Interviewer: The binder covers a patch of a Planctomycetota phosphoesterase that is made mostly of loops, with aromatic and aliphatic side chains among polar and charged ones.

The target's sequence is: MKIGVISDTHDRLPTFKKAIAFFRKQNVDAIFHAGDYVAPFAAKLIAPSVLPIPLYCVFGNNDGERKGLKSVLPDLEDQITVTLHNRTIVMSHFIDWLKTDDMTPNNKPADVIITGHTHEIVNETRTLPGHDSSTLFLNPGECCGWLTGRCTVAILDLETVTAEIIDIDD

The starting design, a 65-residue minibinder, is: QKFNEEDKKELEKIAKEILKKYPDMDEALQALYKAFFKRGLLYNEKAAEFRSELTRQVFQWFKNQ

In silico complex, binder last:
């Protein structure tokens, strides 16, 4: 199962459109957006009414138009925990918002923790304190590219629990 | 909804004041987005490219600090 992972799009429509086109070309089974869409018209690009790809999404700290965003992305939450392909995925916009219990749903480490906010790429396997199983910590970087100069997304493979960071041409 | 050159000039001035007022990037971005929202322009597709450019300028300001 192949997952498109994207964050911090910040209304930059050209790079966001290119990222979506890339995910379609890759035939991803779902998209995870870790927040900071900002405007509802930009978020609509991945809305189920526009893009027929399963979407998992959370609010970022710059997503202040909550009602407008939720009207186009009805499944928006502050944090999500989902099971796909027998893997547990936890997503929050910012790693510092996650408590230890959030990372170990039902006292079992998540297989993947997806975050954004920092605009910095994280692609690291760690073992949570008090646990033996591995957790992939994944931040796809910023799709908008305005802070770091790199426009990036990730492709997450749930069979192997590994990710590849992909540069989007801006 | 209207979005003209006078709106652009006003919002450029507001962006400059935001950068003087807010030393934190997230606060500056939130203030900028709120300025567009108050004017009914956050939903306005005609304003999208201009808002994107101002947003880029905020990011570049903080990168260069």
């Amino acid at each position: 199962m192949k997952i498109g992972v994207i964050s911090d799009t910040h209304d930059r429509l050209p790079t966001f459109k290119k990222a979506i086109a890339f995910f379609r070309k890759q035939n991803v089974d779902a998209i995870f957006h870790a927040g900071d869409y900002v405007a509802p018209f930009a978020a609509k690009l991945i809305a189920p009414s526009v893009l027929p790809i399963p979407l998992y999404c959370v609010f970022g700290n710059n997503d202040g138009e909550r009602k407008g965003l939720k009207s186009v992305l009805p499944d928006l939450e502050d944090q999500i925990t989902v099971t796909l392909h027998n893997r547990t995925i936890v997503m929050s916009h910012f790693i510092d918002w996650l408590k230890t219990d959030d990372m170990t749903p039902n006292n079992k480490p998540a297989d993947v923790i997806i975050t954004g906010h920092t605009h910095e790429i994280v692609n690291e396997t760690r073992t949570l304190p008090g646990h033996d199983s591995s957790t992939l910590f994944l931040n796809p970087g910023e799709c908008c590219g305005w802070l770091t100069g790199r426009c990036t997304v990730a492709i997450l493979d749930l069979e192997t629990v590994t990710a590849e960071i992909i540069d989007i041409d801006d | 909804q209207k979005f003209n050159e006078e709106d652009k000039k006003e919002l450029e001035k507001i962006a400059k004041e935001i950068l003087k007022k807010y030393p934190d990037m997230d606060e500056a971005l939130q203030a900028l987005y709120k300025a567009f929202f108050k004017r009914g322009l956050l939903y306005n597709e005609k304003a999208a490219e201009f808002r994107s450019e101002l947003t880029r300028q905020v990011f570049q300001w903080f990168k260069n600090q």

How do they meet?

Designer: From the binder's second helix, Y33 hydrogen-bonds to target H10, Q30 to the backbone of target N61, and F37 rests against target E65. The following loop lies along target A39, P40 and F41. From the third helix, R51 forms a salt bridge with target D11, while F59 and its neighbours gather around target W146 and L147. These structures and all the effects on binding, however believable, are predictions and not measurements.

Interviewer: What does L42F/F59W do to the binder?

Designer: Computed binding goes down sharply. In the starting design, loop residue L42 touches target A39, and F59 nestles among target H10, H119, W146 and L147. Both replacements are larger and may crowd the interface, but the variant has no reliable placement on the target to show this.

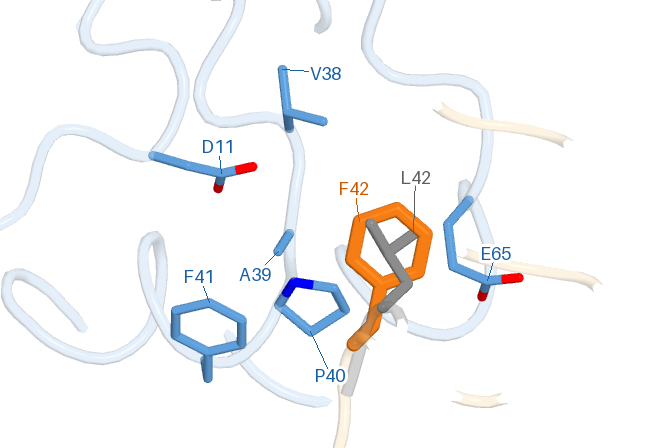
L42F overlaid on the earlier design's pose near target A39, P40 and F41, with the old side chain gray, the new one orange and target residues blue. Dashes in these pictures mark polar contacts in a single prediction; the text goes by what most predictions agree on, which may be fewer bonds.

Interviewer: And T55M/K63V, in the third helix?

Designer: It also sends computed binding far down. Binder T55 lies against target W146, and binder K63 against target L147. Methionine may need too much room, or valine may lack the reach of lysine's carbon chain, though the new contacts are uncertain.

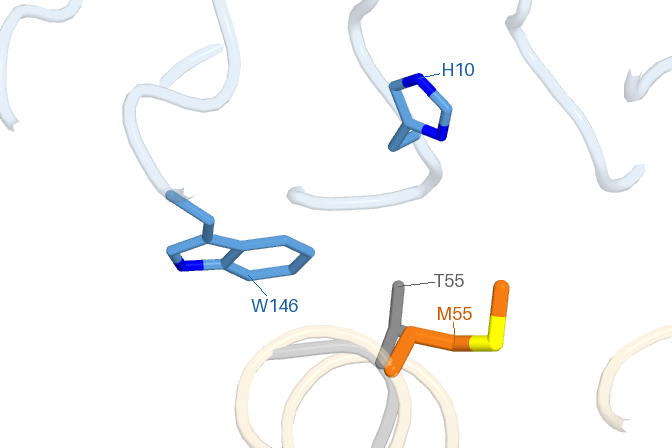
T55M superposed on the earlier design's pose, beside target H10 and W146.

Interviewer: What about L42F/F59R?

Designer: Computed binding drops steeply, with no dependable bound arrangement. Arginine brings a charge to where phenylalanine meets the target's rings and L147, which is plausibly costly. The extra bulk beside target A39 could also contribute.

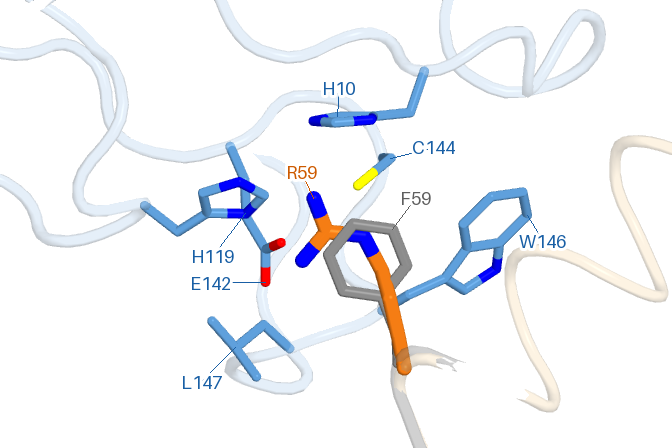
F59R laid onto the earlier design's pose, among target H10, H119, W146 and L147.

Interviewer: How does Y33M/F37N fare in the second helix?

Designer: Computed binding goes down. Binder Y33 lies against target V38 and N62 as well as bonding to H10, and binder F37 covers target E65. Losing both rings and the hydroxyl probably weakens this patch, although where the variant sits is unclear.

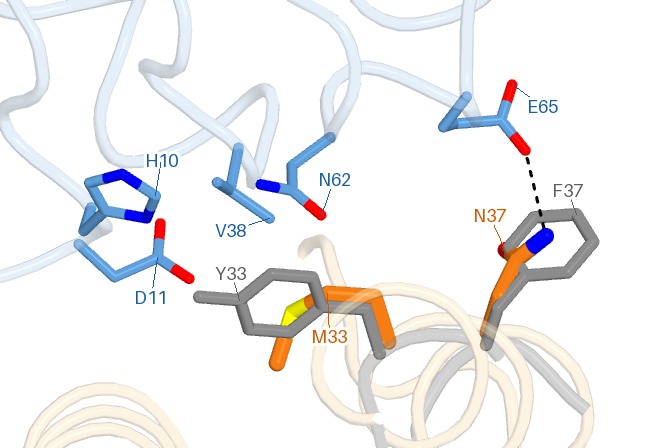
Y33M/F37N with target H10, V38, N62 and E65.

Interviewer: What happens with D26T/F59L?

Designer: There is a large fall in computed binding. Binder D26, in the second helix, only grazes target N61, N62 and H117. Leucine keeps position 59 hydrophobic but has no flat face to offer the target's rings. That is the likelier cause, though there is no trustworthy complex to inspect.

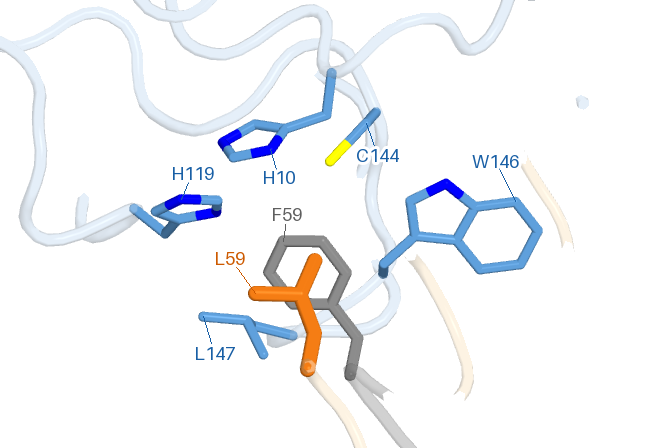
F59L among target H10, H119, W146 and L147.

Interviewer: And the branched side chains of L42V/F59I?

Designer: Computed binding goes a long way down, and the binder's placement is uncertain. Both residues branch close to the backbone, so they may fail to fill the spaces beside target A39 and W146 as the originals do.

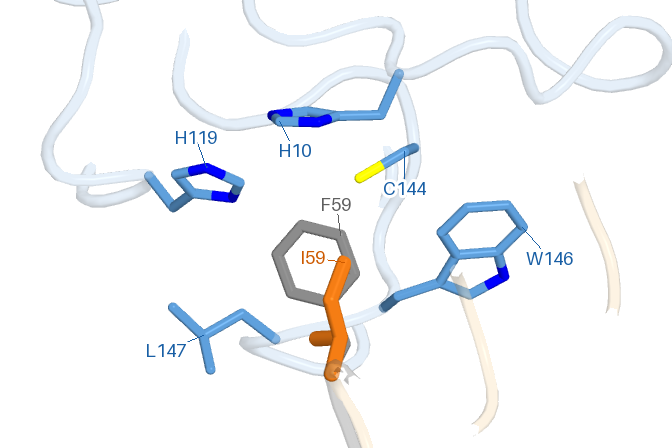
F59I overlaid on the earlier design's pose, with target H10, H119, W146 and L147.

Interviewer: What does R51W/F59Y give?

Designer: Much lower computed binding. Tryptophan cannot replace the salt bridge to target D11, and tyrosine adds a hydroxyl that needs room and a partner near the target's histidines. Either could be responsible, and the new contacts cannot be read reliably.

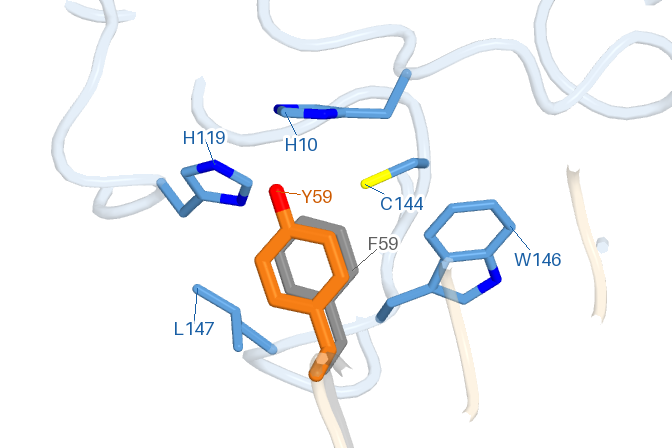
F59Y beside target H10, H119, W146 and L147.

Interviewer: How about N44D/R51M?

Designer: Computed binding goes down, again without a clear placement. Binder N44, in the loop, has no lasting contact with the target. Suspicion therefore falls on methionine, which keeps much of arginine's length but has no charge to pair with target D11.

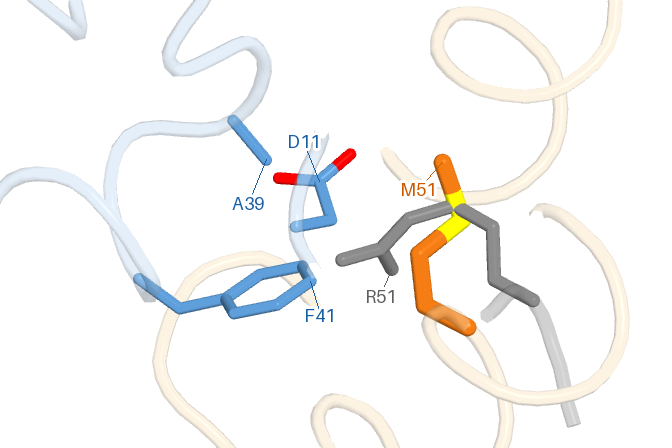
R51M with target D11, A39 and F41.

Interviewer: What follows from Y43H/F59N?

Designer: Computed binding falls heavily. Binder loop residue Y43 leans on target P40 and E65 and hydrogen-bonds to the latter, which the shorter histidine may not reach. Small, polar asparagine also seems a poor substitute beside target W146. Both are inferences from the old contacts, since the new arrangement is unresolved.

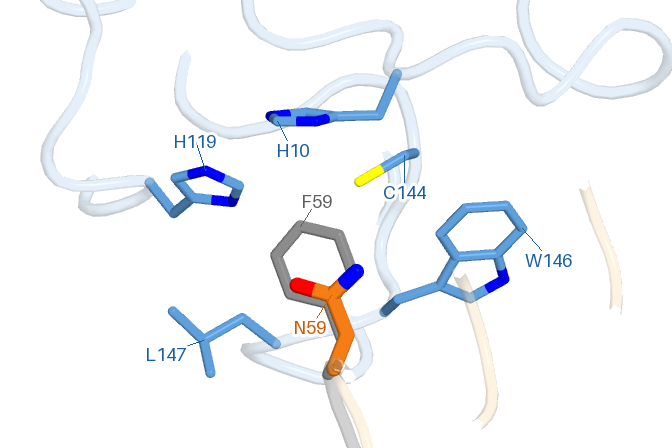
F59N superposed on the earlier design's pose, near target H10, H119, W146 and L147.

Interviewer: And A35I/F37V?

Designer: That takes computed binding down. Position 35 in the second helix makes no consistent target contact before or after. Where binder F37 rests on target E65, valine only brushes G64 and E65, suggesting that the ring's reach matters. The starting design is still the current lead.

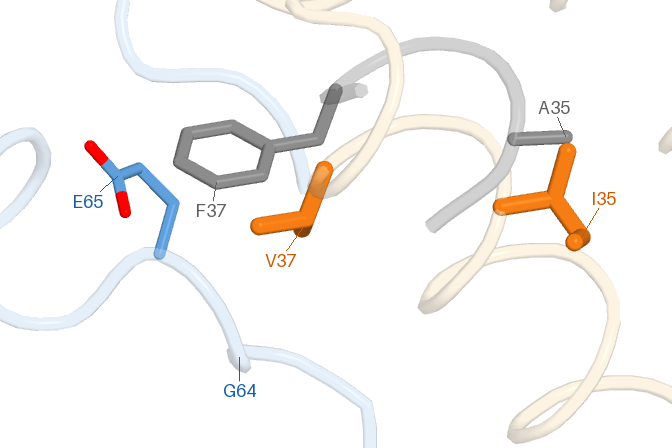
A35I/F37V with target G64 and E65.

Interviewer: What does N44D/A48P do?

Designer: Computed binding goes up sharply, and this becomes the current lead, with both edits carried forward. The contacts hardly explain it: binder D44 just grazes target F41, and P48 loses alanine's faint contact with target L13 and F41. Proline near the start of the third helix may steady the local backbone, but neither edit is tested alone.

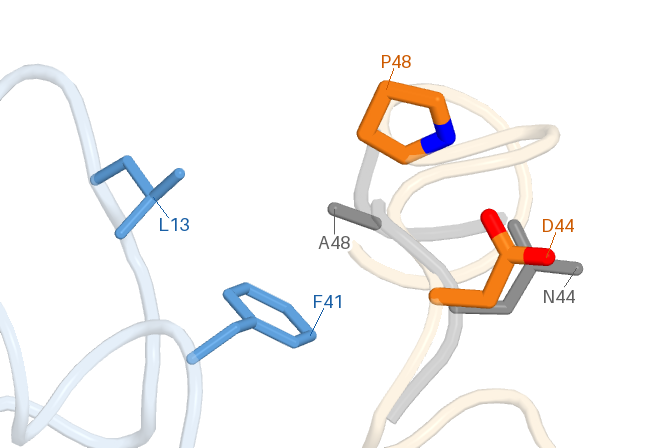
N44D/A48P with target L13 and F41.

Interviewer: On that design, what does Y33N/K63R do?

Designer: Computed binding goes down. Binder N33 still touches target V38 but loses the hydrogen bond to H10 and the contact with N62. Arginine at 63 meets target L147 as lysine does, so the missing tyrosine is the more likely cause.

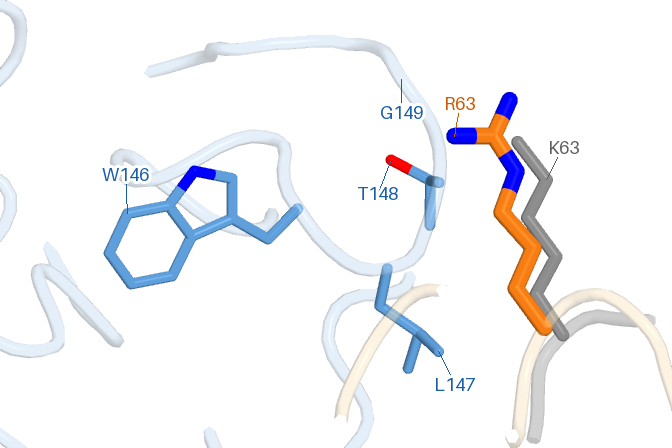
K63R beside target W146, L147, T148 and G149.

Interviewer: And E5D/F59M?

Designer: It lowers computed binding greatly. Position 5, in the first helix, has no regular target contact with either residue. Binder M59 still meets target H10, H119 and W146 but no longer L147. A flexible chain apparently fills this site less well than a rigid ring.

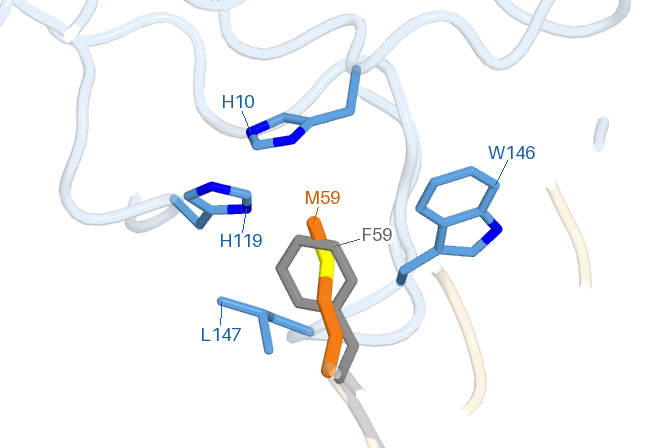
F59M among target H10, H119, W146 and L147.

Interviewer: How does Y33F/L42D fare?

Designer: Computed binding falls. Binder F33 stays against target V38 and N62 but lacks the hydroxyl that bonds to H10. Binder D42 trades target A39 for P40 and gains a backbone-to-backbone hydrogen bond with target F41, while binder Y43 loses both its bond and its packing with target E65. The lost interactions may outweigh the new ones.

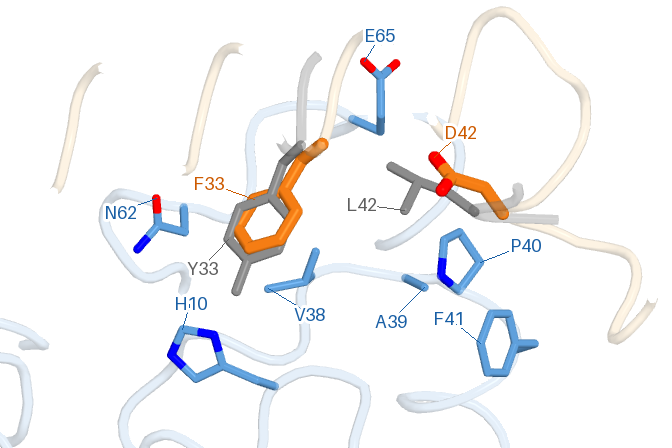
Y33F/L42D with target H10, V38, P40, F41, N62 and E65.

Interviewer: What about D26T/L42G?

Designer: Computed binding goes up by a wide margin, so both edits join the current lead. Binder G42 gives up leucine's contact with target A39 and hydrogen-bonds to target F41, backbone to backbone. Binder F37 now also reaches target A39 and P40, and binder E45 meets target L13. Glycine, with no side chain, may let the loop settle closer.

There are losses too. T26 lacks the bond that D26 makes to target H117 in the previous lead, and only skims target N61 and N62. Binder Y43 leaves target G68, and binder Q60 loses its bond to the backbone of target W146. The credit belongs to the pair of edits.

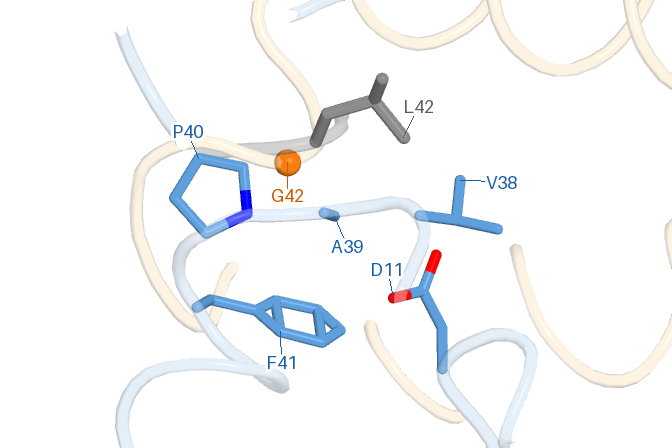
L42G beside target V38, A39, P40 and F41.

Interviewer: What happens with R56I/K63P?

Designer: Computed binding drops far below the current lead's. Binder R56 lies along target W146 and binder K63 along target L147, and the variant has no convincing placement. Isoleucine has less reach, and proline this late in a helix may disrupt its backbone hydrogen bonds, a cost largely avoided at a helix's start.

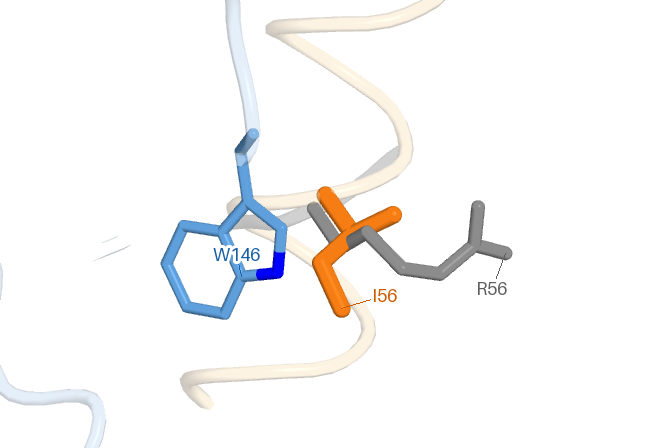
R56I laid onto the earlier design's pose, beside target W146.

Interviewer: And F37N/R51Y?

Designer: Computed binding goes down steeply. Binder N37 loses phenylalanine's hold on target V38, A39, P40 and E65. Binder Y51 touches target D11 and F41 but makes no salt bridge. The binder also shifts: its Y33 leaves target H10 and V38 for A39 and P40, its M25 leaves target L147, and its L29 meets target N62. The original pair may help hold the interface in register.

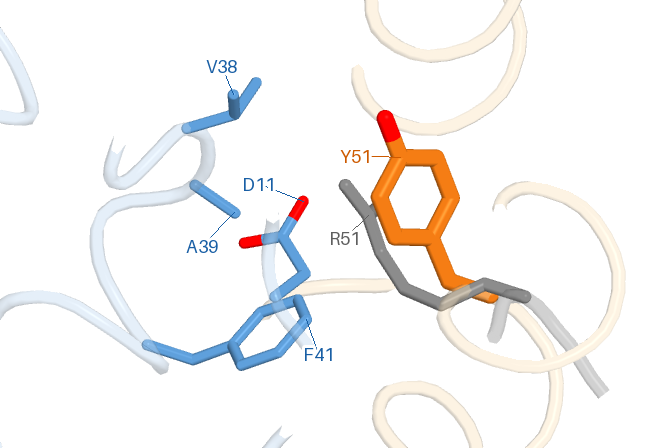
R51Y with target D11, V38, A39 and F41.

Interviewer: What does R51M/S52T give?

Designer: A large drop in computed binding. Binder M51 keeps the contact with target F41 but loses the salt bridge to D11. Binder T52 stays on target W146 and adds a hydrogen bond to the backbone of target D11, which apparently cannot make up for the charge pair. Elsewhere, binder Y43 regains target G68 and binder E45 loses target L13.

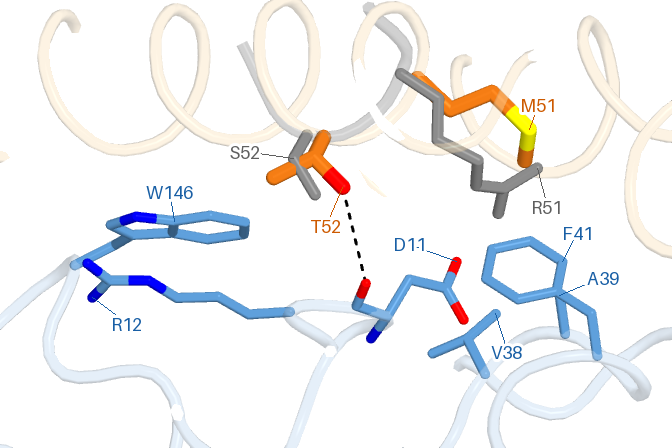
R51M/S52T with target D11, F41 and W146.

Interviewer: How about D44M/S52I?

Designer: Computed binding goes far down, though the contacts do not show why. Binder position 44 still grazes target F41, and position 52 still rests on target W146. Isoleucine may be too bulky there, or aspartate may support the loop's shape in a way methionine cannot.

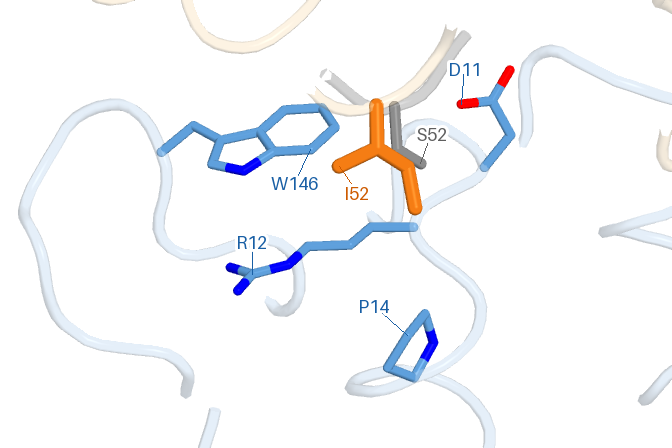
S52I near target D11, R12, P14 and W146.

Interviewer: Which design comes out best overall?

Designer: The one carrying D26T/L42G/N44D/A48P. Its computed binding is far above that of the start, and its interface is predicted with confidence.

Its sequence is: QKFNEEDKKELEKIAKEILKKYPDMTEALQALYKAFFKRGLGYDEKAPEFRSELTRQVFQWFKNQ

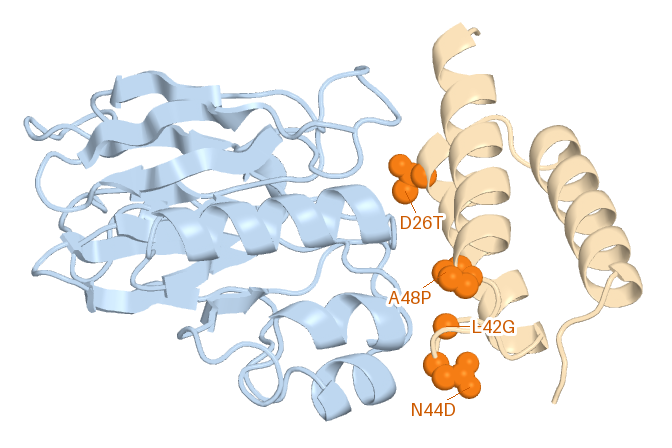
The whole final complex, with the target pale blue, the binder pale orange and the side chains that differ from the start as orange spheres.

Interviewer: So what does this target want from a binder?

Designer: The predictions favor phenylalanine at binder position 59, set among target H10, H119, W146 and L147. Every variant replacing it, whether with another ring, an aliphatic chain or a polar group, has much lower computed binding. They also favor arginine at 51 to pair with target D11, tyrosine at 33 to bond to target H10, and phenylalanine at 37 to span target V38, A39, P40 and E65. Around these, binder Y43 bonds to target E65, small side chains at 52 and 55 join R56 against target W146, and the long chains of M25 and K63 flank target L147.

In and near the binder's loop, they favor glycine at 42, paired with threonine at 26, and aspartate at 44, paired with proline at 48, possibly because of backbone shape. Since the edits come in pairs, each single preference remains an inference. The predictions argue against removing the aromatic anchors, neutralising the partner of target D11, adding bulk beside target W146, or placing proline late in the third helix.